# Redesigning a minibinder for an Hsp90 activator homologue

The target is the Activator of Hsp90 ATPase homologue 1/2-like C-terminal domain-containing protein from Actinomycetota.

Target sequence: MCNSMVAYPLRLRNRAVALRMRAMHIEKHVVLAAAPDEAWAVVVDFASWFCHAADMGAIKPGARIQFSWEDGTTRAAVFEDVDVPRFLAFRWLPFARDEHGDPIPRPQARVEITLTAVDEGSEMHVVERRLDGALAGAIA

Starting binder: NSYYTFLKKKLKEFIKKGNKEAAKVLKKAEKMVKDNPDESEDDLSMLLLQIPVDLAQIIISEKAQ

Folding the sequences together gives this model.
Amino acid sequence: MCNSMVAYPLRLRNRAVALRMRAMHIEKHVVLAAAPDEAWAVVVDFASWFCHAADMGAIKPGARIQFSWEDGTTRAAVFEDVDVPRFLAFRWLPFARDEHGDPIPRPQARVEITLTAVDEGSEMHVVERRLDGALAGAIA
Amino acid sequence: NSYYTFLKKKLKEFIKKGNKEAAKVLKKAEKMVKDNPDESEDDLSMLLLQIPVDLAQIIISEKAQ
Repeated sequence: MCNSMVAYPLRLRNRAVALRMRAMHIEKHVVLAAAPDEAWAVVVDFASWFCHAADMGAIKPGARIQFSWEDGTTRAAVFEDVDVPRFLAFRWLPFARDEHGDPIPRPQARVEITLTAVDEGSEMHVVERRLDGALAGAIA
Repeated sequence: NSYYTFLKKKLKEFIKKGNKEAAKVLKKAEKMVKDNPDESEDDLSMLLLQIPVDLAQIIISEKAQ
């Protein structure tokens, strides 16, 4: 009987095999010192915490957003689900663009952000999950 | 890496204001980059996505004061 199974999954996170498995999914929890409505205002202000600039209209399923960084890199996403002030999901489109506007293939992934009321304010839960088959097909 | 450059700039702004949590987060980001020298840009970007969430936490904490 093998007794190392519990320790093995933890070590996979730091090896090539673990990185391939981890690249399917990342997950983050933090506690925010604000109620969900207040935290939401910061979360949707992407330029405050995530990028240099965000070009978007209303946050609705199907709406497009373009993120920009100071090095001139851009990347677009499409919102998939929105339930203010509790849930936001978007899907990365398959290309970023460099400072010259040239496409850089990138894996498609879905990002989910959940805000849950807790005694201290909110818990923010972020998941990014790669969409394997679709990502492979996007790189031609 | 666009995330890392952005995060470094934002975290340094908070560090100049005396935010000790921002200093801890910057050290975490530096360690993630150092510990993953052979990672593809895609995989490193995915690992670093955790750090913008820490930055959002700092922003909200500063507003709550």

All structures and outcomes here come from computational predictions assessed at the binding interface, not from measurements.

## 1. V53I/A56F

V53I/A56F is predicted to bind far worse than the start. Binder I53 keeps valine's partners, while F56 reaches beyond target W49 to L32, V42, V43 and M124. Binder L49 and P52 both lose target F50, suggesting that the combined bulk unseats their helix. Neither substitution is kept.

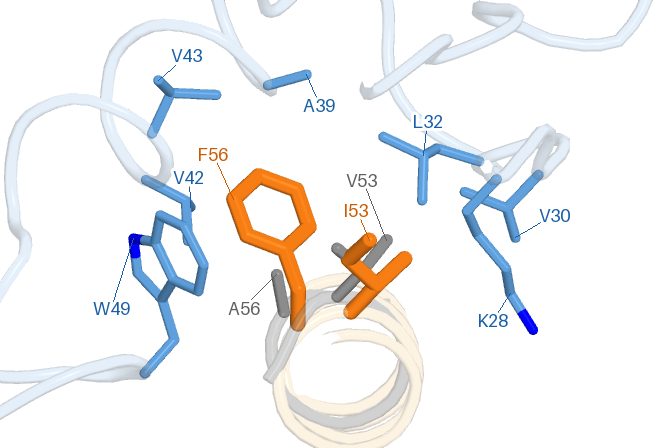
V53I/A56F near target K28, V30, L32 and W49, with old side chains gray, new ones orange and target residues blue. In every panel, a dashed line is a polar contact in that particular model; the text goes by what most predictions agree on, which may be fewer bonds.

## 2. A56H

A56H alone ranks worse, so the start remains the running best. Histidine adds target V42, V43 and M124 to alanine's contact with W49, but burying a polar ring among these hydrophobic residues probably costs more than it gains.

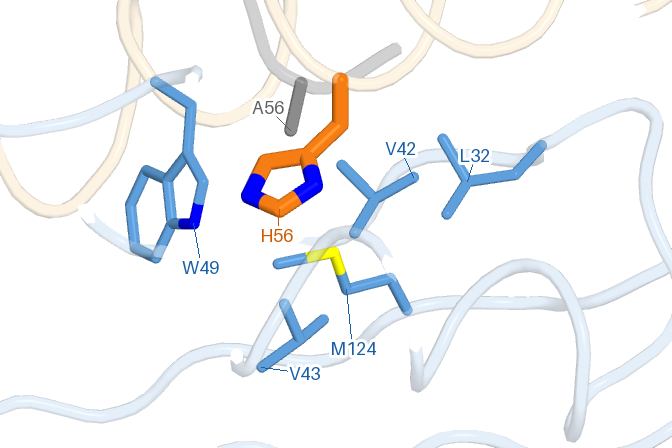
A56H beside target V42, V43, W49 and M124.

## 3. Y3N/I60V

Y3N/I60V is predicted to stabilize the complex and becomes the running best. Binder N3 gives up tyrosine's contact with target F50 but gains a hydrogen bond to W69. Binder V60 loses target A39 while retaining L32, A33, A34 and V42. Either the new bond or the trimmer fit could be responsible.

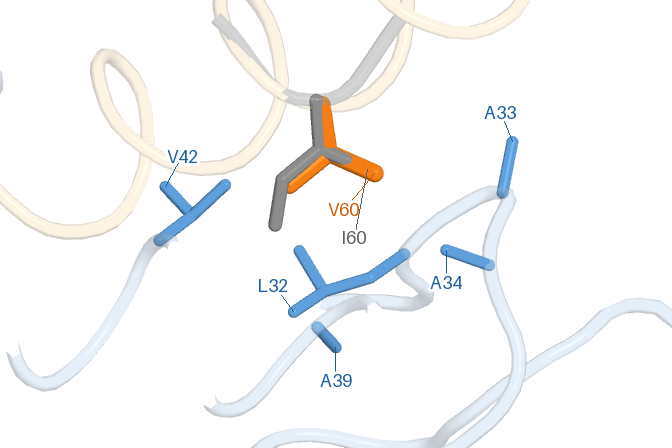
I60V beside target L32, A33, A34, A39 and V42.

## 4. F6Y/V60E

By the model, F6Y/V60E is far less likely to bind, and it is discarded. Binder position 6 loses target W49, F50, C51 and H52, and position 60 loses its hydrophobic patch. The added hydroxyl, the new charge or both may be hard to accommodate away from water.

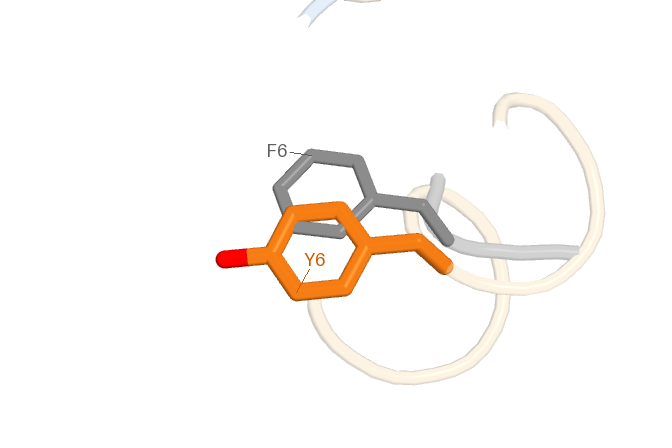
F6Y, with the old binder laid onto the new pose and no target residue close enough to draw.

## 5. F6L

F6L ranks level with the running best, so F6 stays. Leucine keeps target C51 and H52 and trades W49 and F50 for W69. Binder K9 and K10 also gain contacts, which may offset the missing ring.

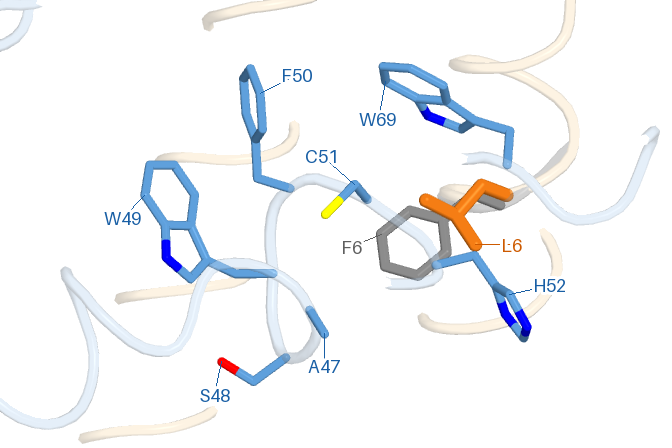
F6L among target W49, F50, C51, H52 and W69.

## 6. E39D/M46I

E39D/M46I leaves predicted binding essentially unchanged and is not kept. Binder loop position 39 has no lasting target contact in either form. Binder M46 spans target M24, H25, I26, E128 and R130, whereas isoleucine reaches only I26, so methionine's wider reach appears dispensable.

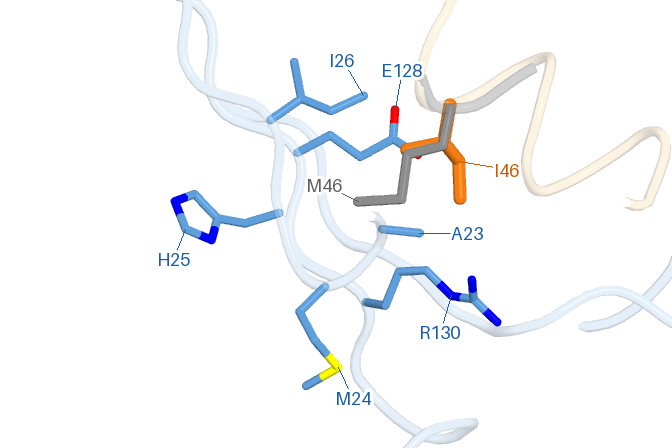
M46I near target M24, H25, I26, E128 and R130.

## 7. P52Y/I59N

The P52Y/I59N candidate ranks about the same and is set aside. Like proline, binder Y52 rests against target W49 and F50. Binder N59 exchanges contacts with target V42 and W49 for a hydrogen bond to the S48 backbone, while binder N3 loses target W69. Gains and losses may cancel.

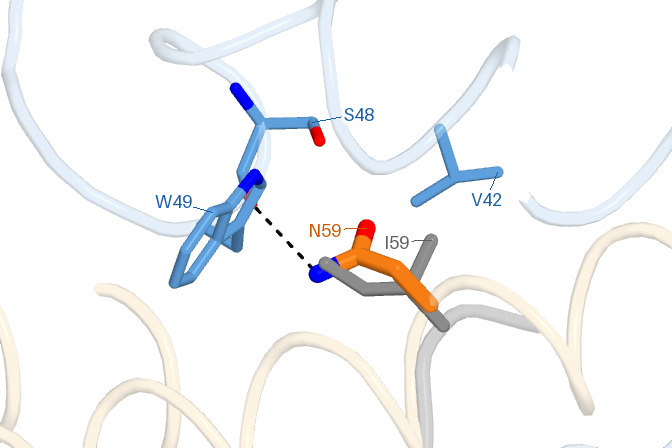
I59N beside target V42, S48 and W49.

## 8. D38T

D38T makes no appreciable difference to predicted binding and is dropped. Neither side chain steadily engages the target from this binder loop, which probably explains why removing the charge matters little.

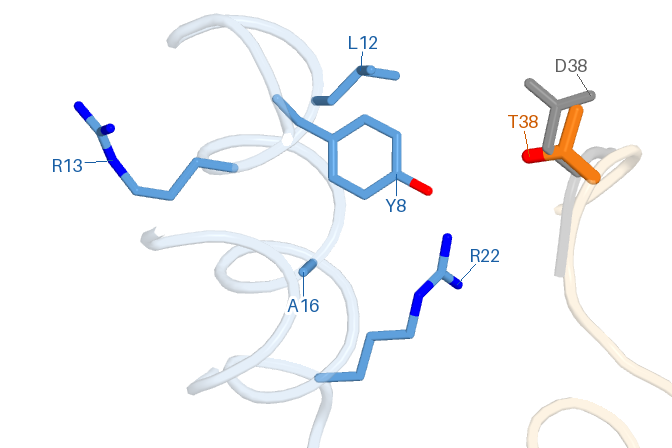
D38T with target Y8, L12, R13, A16 and R22.

## 9. M46Y/V53W

M46Y/V53W is predicted to destabilize the complex greatly and is rejected. Binder Y46 loses target M24 and H25 but hydrogen-bonds to the E128 backbone. Binder W53 leaves target V30 and reaches W49, I113 and M124. The binder shifts, breaking the bond from its N3 to target W69, perhaps because the original pose cannot hold both large rings.

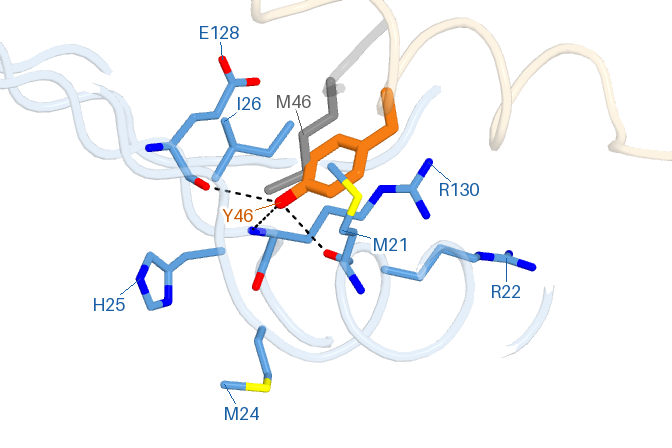
M46Y near target M24, H25, I26, E128 and R130.

## 10. A56I

With A56I, the ranking holds steady, and alanine stays. Isoleucine keeps target W49 and adds L32 and M124, while binder L49 loses target F50. Given the earlier histidine result, this site seems to tolerate an aliphatic side chain more readily than a ring.

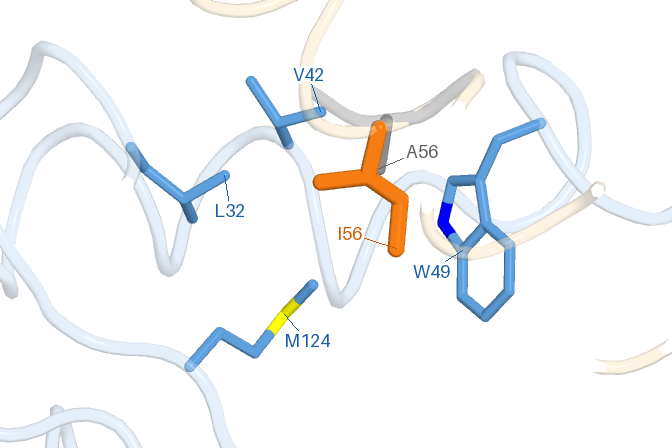
A56I among target L32, V42, W49 and M124.

## 11. D35N/V60F

D35N/V60F ranks far worse and is discarded. Binder position 35 has no steady target partner before or after. F60 trades target A33 for A39, and neighboring binder I59 loses target V42. Crowding by the ring is plausible, although the pair does not isolate it.

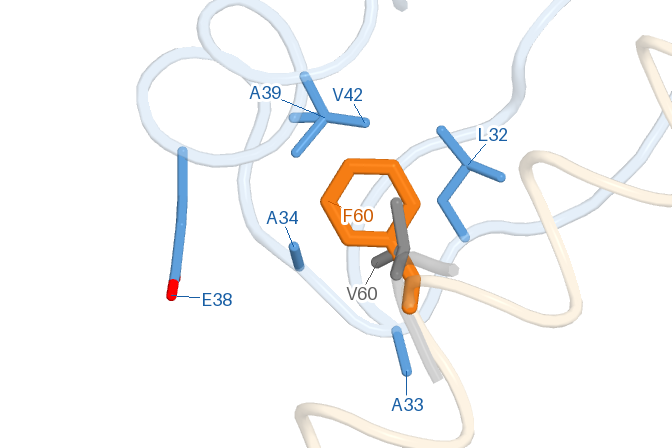
V60F beside target L32, A33, A34, A39 and V42.

## 12. S2I

S2I is predicted to bind worse, so serine stays. Binder S2 touches target W69 and hydrogen-bonds to D71 and T73, whereas isoleucine meets only F50. That hydrophobic contact apparently cannot replace the bonds available to a small polar residue.

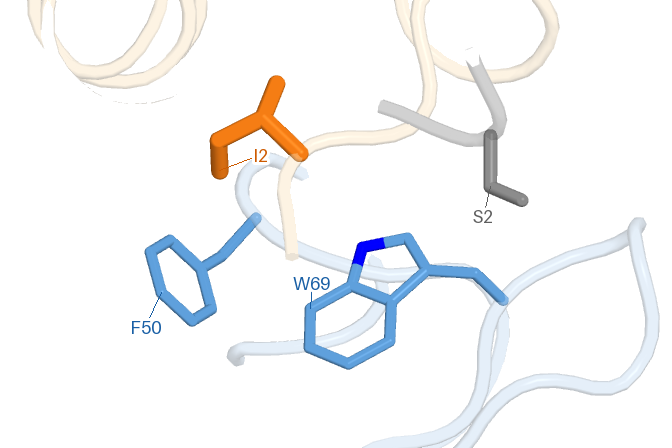
S2I near target F50 and W69, with the old binder laid onto the new pose.

## 13. P37A/S45D

P37A/S45D is more likely to bind, by the model, and joins Y3N/I60V in the running best. Binder D45 forms a salt bridge with target R106, where serine had no steady partner. This charge pairing is the likelier cause, but P37A, which makes no lasting contact, could contribute by relaxing the binder's loop.

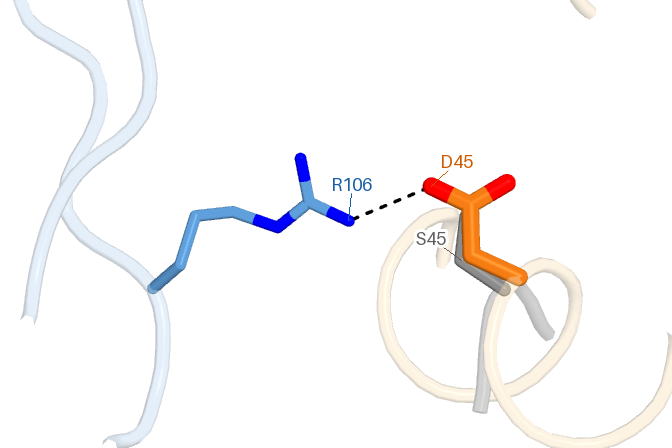
S45D beside target R106.

## 14. L49Y/L55Y

Predicted binding is far worse with L49Y/L55Y, and both leucines stay. Binder Y49 gains hydrogen bonds to target W92 and E128 but loses F50 and V126, while binder Y55 still meets target W49. Binder D42 also loses its packing against target R106 and P107 and its backbone hydrogen bond with R130. The larger rings may lever that end of the helix away.

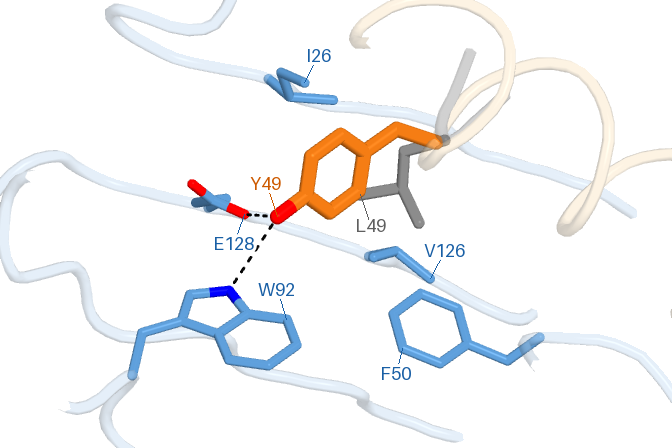
L49Y among target I26, F50, W92, V126 and E128.

## 15. P52K

P52K is predicted to stabilize the complex and is carried forward. Lysine preserves proline's contacts with target W49 and F50 and adds a hydrogen bond to the F50 backbone. Its long hydrocarbon stem and polar tip probably suit this aromatic edge. Removing a helical proline may also help, though P52Y/I59N brought no net gain.

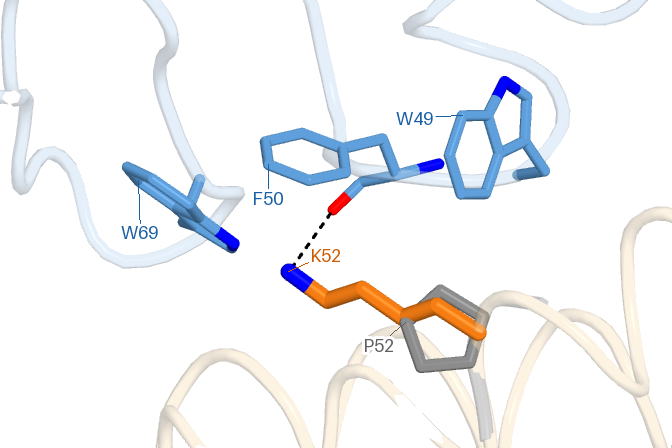
P52K near target W49, F50 and W69.

## 16. N3E/K10Y

N3E/K10Y ranks on a par with the running best and is not adopted. Binder E3 retains the hydrogen bond to target W69. Where binder K10 only grazes target A47 and S48, tyrosine bonds to the A47 backbone and leans on S48. The contacts do not explain why this brings no benefit.

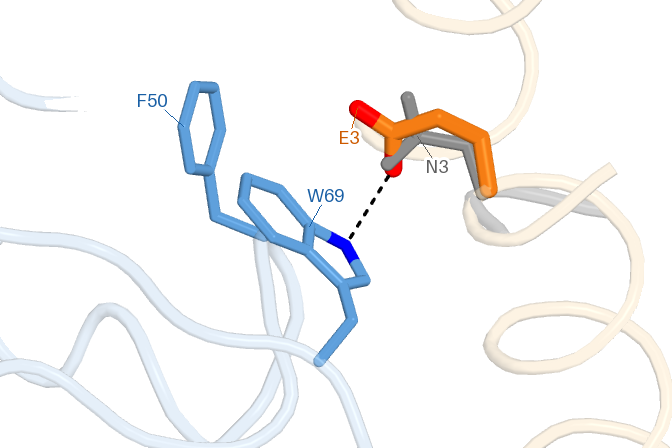
N3E beside target F50 and W69.

## 17. D43Q/Q57D

D43Q/Q57D is predicted to bind about equally well and is left out. Binder position 43 loses its salt bridge to target R130, and position 57 loses its hydrogen bond to the target V31 backbone while still touching V30 and L32. A bond gained between binder S2 and target T73 may partly compensate.

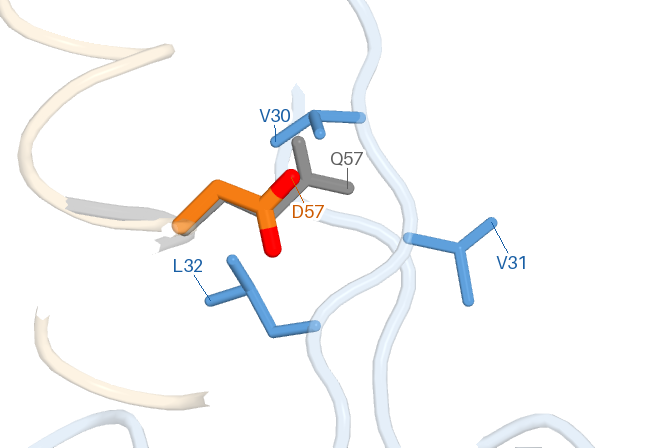
Q57D beside target V30, V31 and L32.

## 18. L49V/L55V

L49V/L55V has little effect on the ranking, and the running best stands. Binder V49 keeps target I26 but loses F50, V126 and E128, while V55 still touches target W49. New contacts between binder K10 and target S48 may balance the shorter reach.

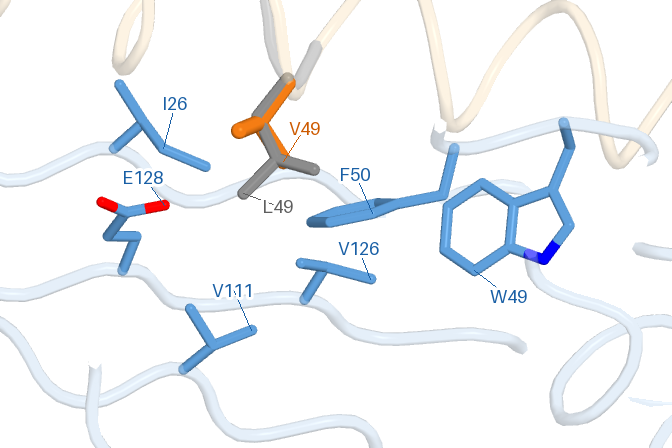
L49V near target I26, F50, V126 and E128.

## What the target wants

The overall best carries Y3N/P37A/S45D/P52K/I60V. It ranks far better than the start, and its interface is predicted with confidence.

Final binder: NSNYTFLKKKLKEFIKKGNKEAAKVLKKAEKMVKDNADESEDDLDMLLLQIKVDLAQIIVSEKAQ

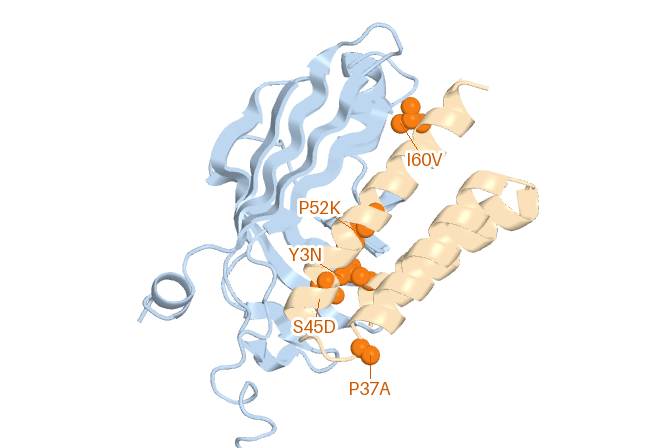
The final complex, with the target pale blue, the binder pale orange and side chains that differ from the start as orange spheres.

The binder's third helix carries most of the modelled interface. The predictions favor modest, nonaromatic hydrophobic side chains at 46, 49, 53, 55, 56 and 60, facing the target's strands and its V42, W49 and F50. They also favor lysine at 52, bonding to the target F50 backbone, and aspartate at 45 opposite target R106, although D45 was tested only alongside P37A.

On the binder's first helix, the predictions favor a small hydrogen-bonding residue at 2, a polar partner for target W69 at 3, and phenylalanine or leucine at 6.

They disfavor isoleucine at binder position 2 and histidine at 56. Evidence from paired substitutions also warns against tyrosine at 6, charge at 60, and aromatic rings at the third helix's hydrophobic positions named above, even when those rings add contacts.